Designing a minibinder against a bacterial DUF4258 domain-containing protein

The target is a DUF4258 domain-containing protein from bacteria.

Target sequence: MNTRHAEIRAQQRGIPPMVEQLLDLYGQEEYDGRGAITLYLNKNSIRNMERDLGRRAVSRLAEWFDAYKVKTTDGRTITIGHRTRRLRRK

Starting binder sequence: MSVEEFERVLLRKIEEVAGIISEKMAALLRRVAGHYTEEYRRAVEAGTGEEVRGRYIREFENNVDEIVDNVNN

Here is the predicted structure of the unmutated complex.
């Protein structure tokens, strides 16, 4: 079970559930033209989160602001990850 | 513990702090509770519910406590 691939996959799946919900609620959507939508947090997303949730709560989540979610146009999750995962702690 | 009882535990924690967090924060926490409830349901179906139940509750409660500490400061 504990192969290098399994360990790497476990790291990539470390996105907190709260961050996934923030992507759903505040994320900017970008349509790929092929039936998938990418959600990510931009400056406007973060500003809206701070307004609604408080600056200190949002600042504690800053390490996750490179998170993204890909979903189908009907809302099914395809994947969740980090934009910086390739460089996570290199 | 049934999946319904598990969900009630998480929602009760939100209710305990509902007077000191914004409605939008409460809505966020309800979504997070839904996520943990679905994961618990899957674990129960797989026969591993007792293995994860305490951890999922503790993780959720820590999220709530951290939010309360940061929103009110």
């Amino acid at each position: 079970m504990n192969t290098r691939h399994a360990e790497i996959r476990a790291q990539q799946r470390g996105i907190p559930p709260m961050v996934e919900q923030l992507l759903d609620l505040y994320g900017q959507e970008e349509y790929d033209g092929r039936g998938a939508i990418t959600l990510y947090l931009n400056k406007n997303s973060i500003r809206n989160m701070e307004r609604d949730l408080g600056r200190r709560a949002v600042s504690r989540l800053a390490e996750w602001f490179d998170a993204y979610k890909v979903k189908t146009t009907d809302g099914r999750t395809i994947t969740i990850g980090h934009r910086t995962r390739r460089l996570r702690r290199k | 513990m049934s999946v319904e009882e598990f969900e009630r535990v998480l929602l009760r924690k939100i209710e305990e702090v509902a007077g000191i967090i914004s409605e939008k924060m409460a809505a966020l926490l309800r979504r997070v509770a839904g996520h943990y409830t679905e994961e618990y349901r899957r674990a129960v179906e797989a026969g591993t519910g007792e293995e994860v139940r305490g951890r999922y509750i503790r993780e959720f409660e820590n999220n709530v406590d951290e939010i309360v500490d940061n929103v009110n400061n």

All structures and outcomes described here are computed predictions about the interface, not measurements.

The first trial takes the starting design as the reference and mutates Lys24 to Leu in the binder's second helix. The lysine forms a salt bridge with target Asp52, although it also lies near the like charge of target Arg51. The variant underperforms badly in silico, and the model cannot place it on the target with confidence. The salt bridge probably matters more than any repulsion that a neutral leucine would relieve.

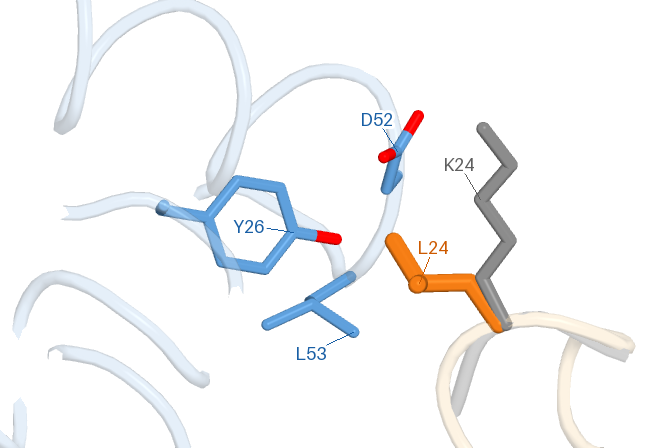
Binder Lys24 to Leu near target Tyr26, Asp52 and Leu53, with the old side chain gray, the new one orange and target residues blue. The close-ups each come from a single predicted structure, whose polar contacts are dashed; the text counts only contacts that most of the models share.

The second trial changes Tyr36 to Met, farther along the same helix, where the ring rests against target Pro17. This is predicted to diminish binding sharply, and no reliable pose emerges. Aromatic rings stack well on proline, and a flexible methionine may be a poor substitute for that flat surface.

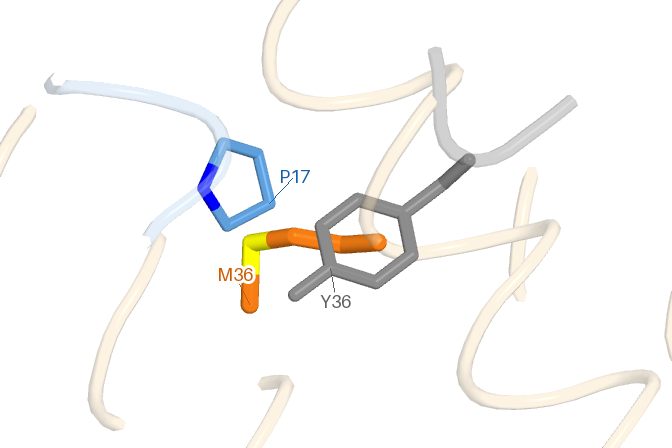
Binder Tyr36 to Met beside target Pro17.

Leu29, also in the binder's second helix, only grazes target Met18. Mutating Leu29 to His leaves the design about as likely to bind, by the model, so the reference stands. The binder adopts a different pose, in which histidine hydrogen-bonds to the backbone of target Asp52 and touches target Leu53. The new arrangement appears to be an alternative with no net advantage.

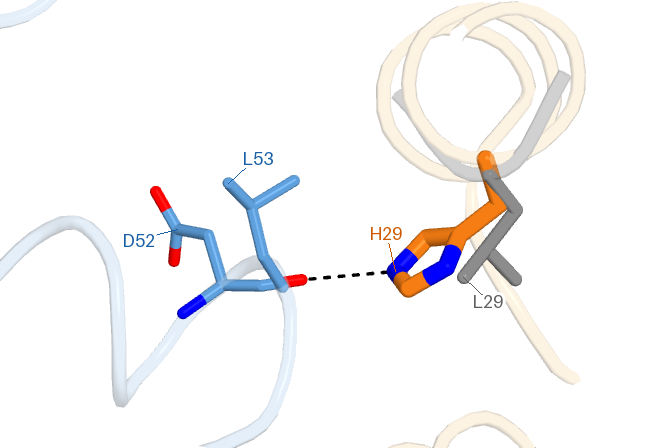
Binder Leu29 to His with target Asp52 and Leu53.

The next trial mutates Leu28 to Arg. This second-helix leucine nestles among target Met18, Gln21, Leu22, Leu25 and Leu53. By the model, the variant is far less likely to bind, and its placement is uncertain. The likely cause is the cost of burying a long, charged side chain in a mostly hydrophobic patch.

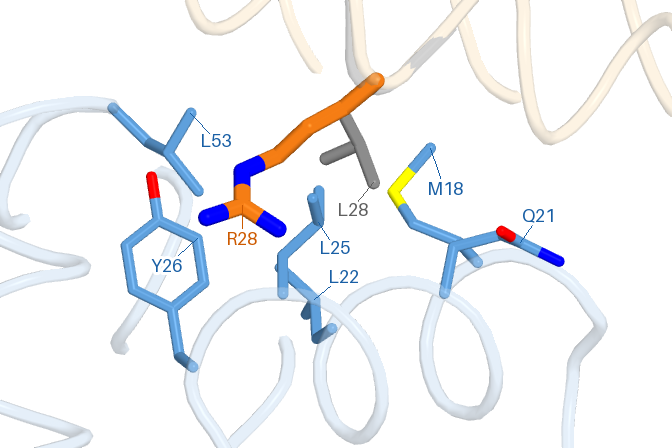
Binder Leu28 to Arg among target Met18, Gln21, Leu22, Leu25 and Leu53.

In the loop before the binder's second helix, Ser22 hydrogen-bonds to the backbone of target Asp52. Changing Ser22 to Arg is predicted to diminish binding greatly, leaving no dependable structure of the complex. Arginine may be too large for a spot where the loop comes close to the target's main chain.

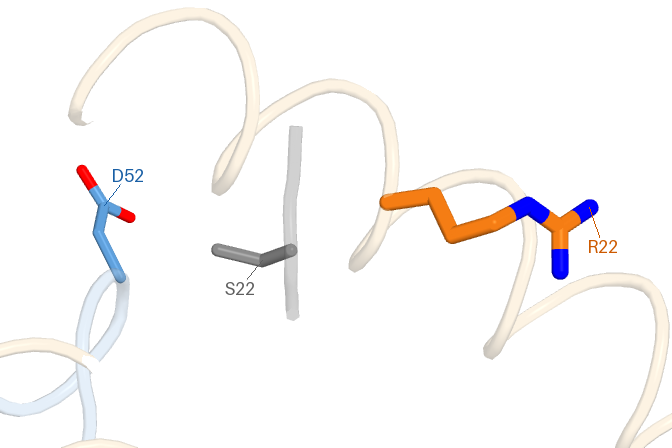
Binder Ser22 to Arg beside target Asp52.

Back on the second helix, the trial is Arg31 to Tyr. The arginine forms a salt bridge with target Asp24, hydrogen-bonds to target Gln21, and lies against both that glutamine and target Leu25. In silico, the variant underperforms by a wide margin and finds no convincing pose. Tyrosine offers a packing surface, but it lacks the charge and probably cannot reproduce this set of polar contacts.

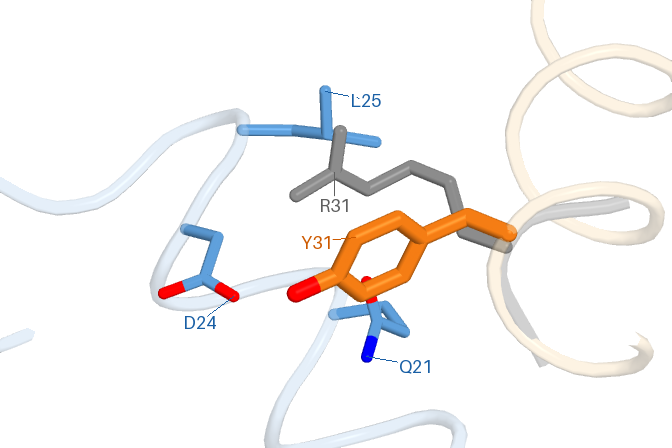
Binder Arg31 to Tyr with target Gln21, Asp24 and Leu25.

One helical turn along, binder His35 leans on target Pro17. Mutating His35 to Arg has little effect on predicted binding and is not carried forward. The arginine keeps the proline contact, reaches target Gln21 and forms a salt bridge with target Glu20. As the pose shifts, binder Asn70 gains a hydrogen bond to the backbone of target Arg56, while binder Ser22 loses its bond to target Asp52. These changes may cancel, and salt bridges exposed to water often add little.

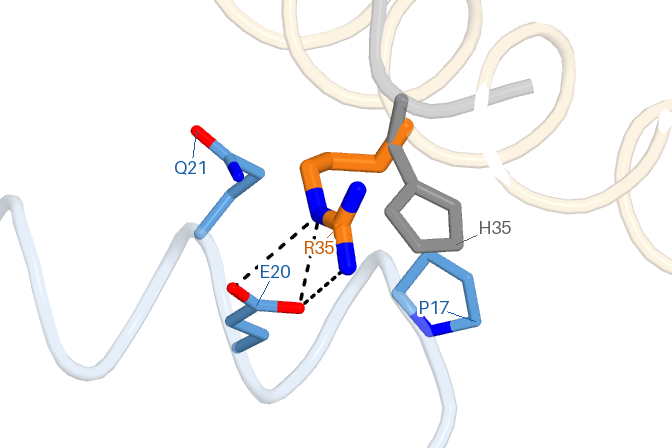
Binder His35 to Arg with target Pro17, Glu20 and Gln21.

Another trial at the ring resting on target Pro17 changes binder Tyr36 to Phe, removing only the hydroxyl. The design becomes much less likely to bind, by the model, and cannot be positioned reliably. The tyrosine's contacts do not explain this, since its hydroxyl makes no predicted hydrogen bond to the target.

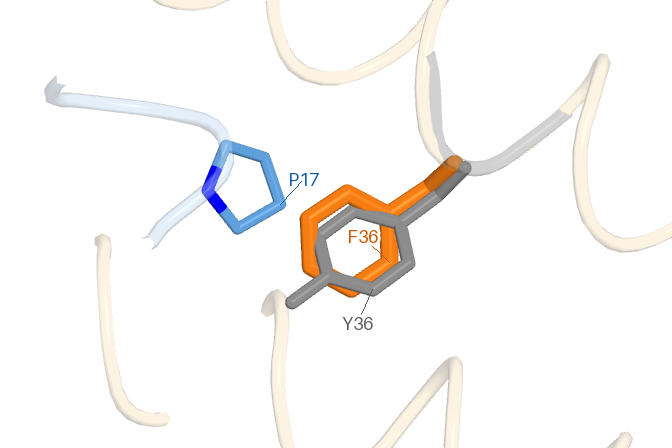
Binder Tyr36 to Phe beside target Pro17.

On the binder's third helix, Asn70 sits against target Arg56, Ala57 and Arg60. The mutation Asn70 to Tyr underperforms severely in silico and yields no trustworthy pose. The two proteins may approach too closely here to admit a bulky ring. The starting design remains the reference.

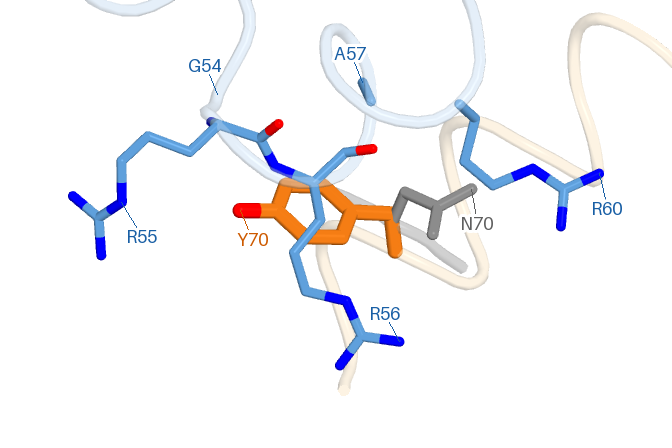
Binder Asn70 to Tyr near target Gly54, Arg55, Arg56, Ala57 and Arg60.

A turn earlier on that helix, the trial is Glu66 to Ile. The glutamate lies along target Arg60 and forms a salt bridge with it. The mutation is predicted to boost binding greatly, and this variant becomes the reference. Isoleucine still touches Arg60 and adds target Met18 and Ala57, while binder Asp69 takes over the salt bridge. Binder Asn70 gains contact with target Gly54 and a hydrogen bond to the backbone of target Leu53, whereas binder Ser22 loses its hydrogen bond and binder Val32 parts from target Gln21. The benefit plausibly comes from enlarging the hydrophobic interface while a neighbor keeps the arginine's charge paired.

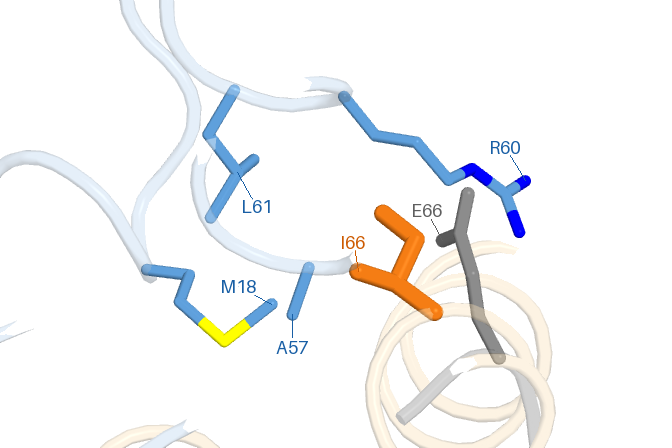
Binder Glu66 to Ile with target Met18, Ala57, Arg60 and Leu61.

With Ile66 in place, the next trial changes binder Asn70 to Gly. The asparagine now hydrogen-bonds to the backbone of target Leu53, Arg56 and Ala57 and also touches target Gly54. The variant outperforms the reference in silico and replaces it. Glycine only brushes those residues, and binder Asp69 settles against target Arg60. Although glycine usually destabilizes a helix and here gives up hydrogen bonds, removing the side chain may let the helix sit more comfortably on the target.

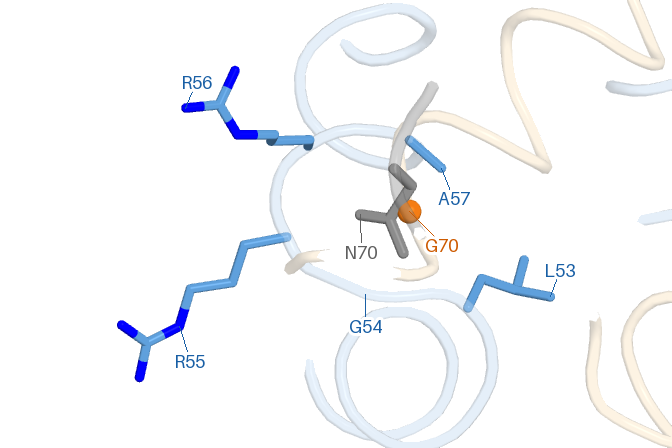
Binder Asn70 to Gly beside the target stretch from Leu53 to Ala57.

Asn63, on the binder's third helix, touches target Met18. Mutating Asn63 to Leu makes the design far less likely to bind, by the model. Leucine keeps that contact, but binder Ile66 loses Met18, and binder Asp69 no longer rests against target Arg60. A hydrophobic side chain seems a natural partner for methionine, yet this one appears to disturb the fit of its neighbors.

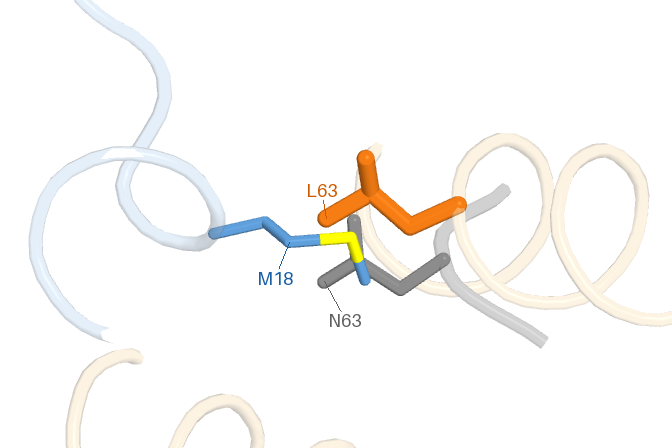
Binder Asn63 to Leu beside target Met18.

The following trial mutates binder Ile66 to Tyr. In the current reference, the isoleucine contacts target Met18, Ala57, Arg60 and Leu61. The variant underperforms in silico. Tyrosine retains only Arg60 and Leu61, and binder Asp69 loses its close fit against that arginine. A compact, branched side chain seems to fill the space by target Met18 and Ala57 better than a long ring with a polar tip.

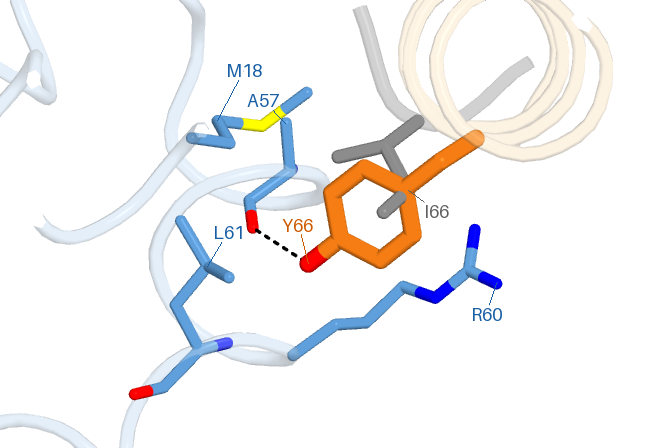
Binder Ile66 to Tyr with target Met18, Ala57, Arg60 and Leu61.

Next door, binder Ile67 also lies against target Met18. Changing Ile67 to Phe is predicted to diminish binding. The ring keeps Met18 and reaches target Leu53 and Ala57, and binder Leu28 picks up target Gln21. However, packing is lost between binder Ile66 and target Met18, and between binder Asp69 and target Arg60. The larger residue probably gains its contacts at the expense of more useful ones.

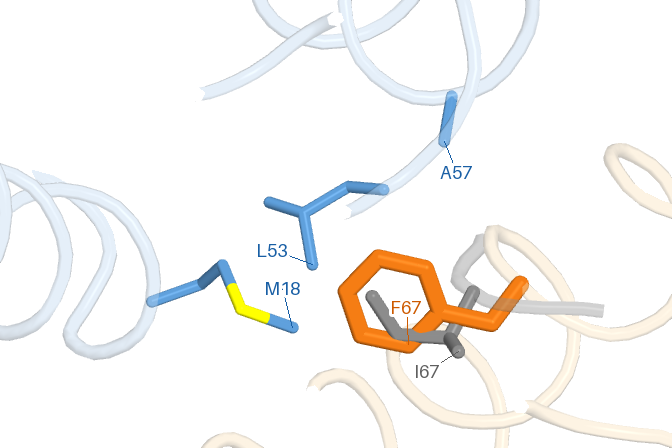
Binder Ile67 to Phe with target Met18, Leu53 and Ala57.

Binder Tyr36 to Phe is now tried on the reference carrying Ile66 and Gly70, where the tyrosine still rests on target Pro17. The variant performs on a par with the reference in silico and is not kept. Phenylalanine holds the proline contact, although binder Ile66 slips off target Met18. The contrast with the earlier trial shows that a mutation's effect depends on its background; perhaps the improved third helix makes the design more tolerant.

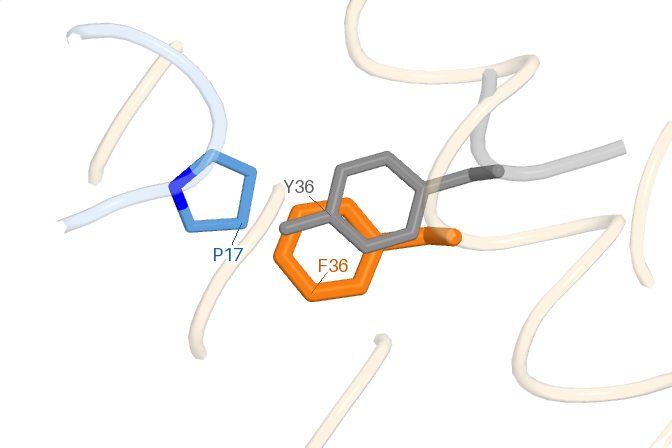
Binder Tyr36 to Phe next to target Pro17.

On the second helix, Leu28 of the reference binder contacts target Met18, Leu22 and Leu53. The mutation Leu28 to Phe leaves predicted binding roughly unchanged, so leucine stays. The ring keeps those partners and adds target Gln21 and Leu25, and binder Ile67 reaches target Leu53. Binder Arg31, though, loses its salt bridge with target Asp24, which may offset the extra packing.

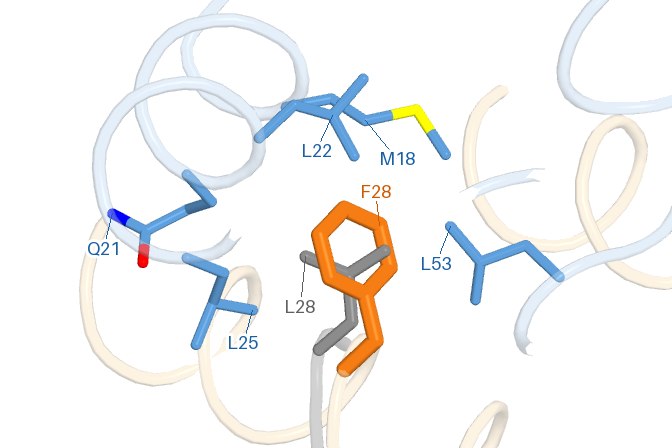
Binder Leu28 to Phe among target Met18, Gln21, Leu22, Leu25 and Leu53.

A further trial changes binder Leu28 to Trp, again replacing the leucine that meets target Met18, Leu22 and Leu53. By the model, this variant is much less likely to bind, and it has no well-defined position on the target. Since phenylalanine is tolerated, the double ring of tryptophan probably exceeds the room available.

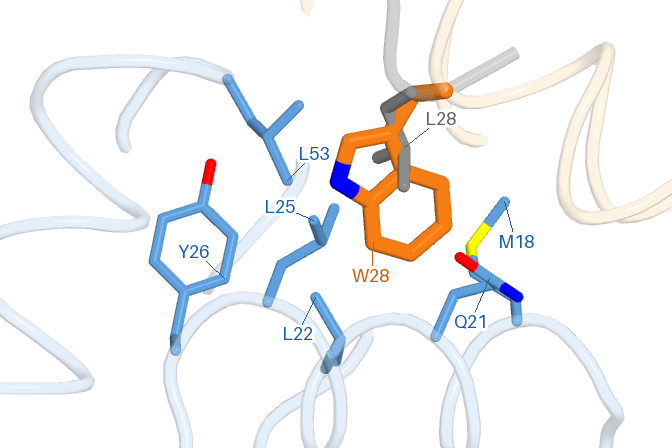
Binder Leu28 to Trp among target Met18, Gln21, Leu22, Leu25 and Leu53.

The best design in the series carries Glu66 to Ile and Asn70 to Gly. It far outperforms the starting design in silico, and its interface is predicted with confidence.

Final binder sequence: MSVEEFERVLLRKIEEVAGIISEKMAALLRRVAGHYTEEYRRAVEAGTGEEVRGRYIREFENNVDIIVDGVNN

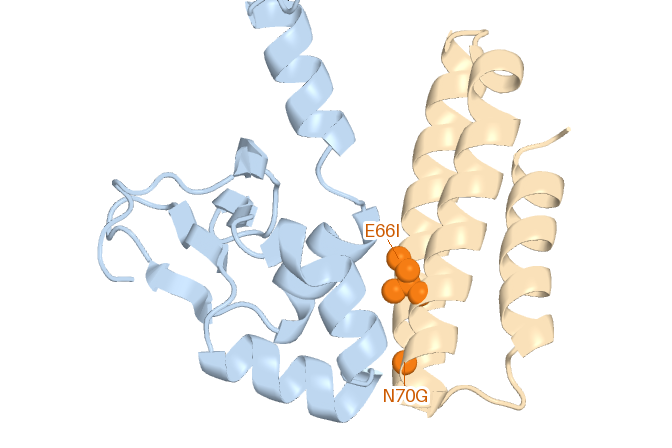
The whole final complex, with the target pale blue, the binder pale orange and the side chains that differ from the start as orange spheres.

The predictions favor a binder whose second and third helices cover the hydrophobic surface around target Met18, Leu22, Leu53 and Ala57 with nonpolar side chains of moderate size. Binder Met25, Leu28, Val32, Ile66 and Ile67 supply that cover. Binder position 28 accepts leucine or phenylalanine, while isoleucine is the best of the residues tried at 66 and 67. Along the same binder helix, the model prefers asparagine to leucine at 63, and glycine to the larger residues tried at 70.

Around this core, the predictions favor complementary charges: binder Lys24 with target Asp52, binder Arg31 with target Asp24, and binder Asp69 with target Arg60. Target Pro17 is covered by histidine or arginine at binder position 35 and by an aromatic ring at 36, where tyrosine is the safer choice across backgrounds. The binder changes to avoid, by the model, are trading the charge at 24 or 31 for a hydrophobic group, placing arginine or tryptophan at 28, and adding bulk at 22, 63, 66, 67 or 70. Extra contacts at one position appear to be worth little when they cost its neighbors their fit.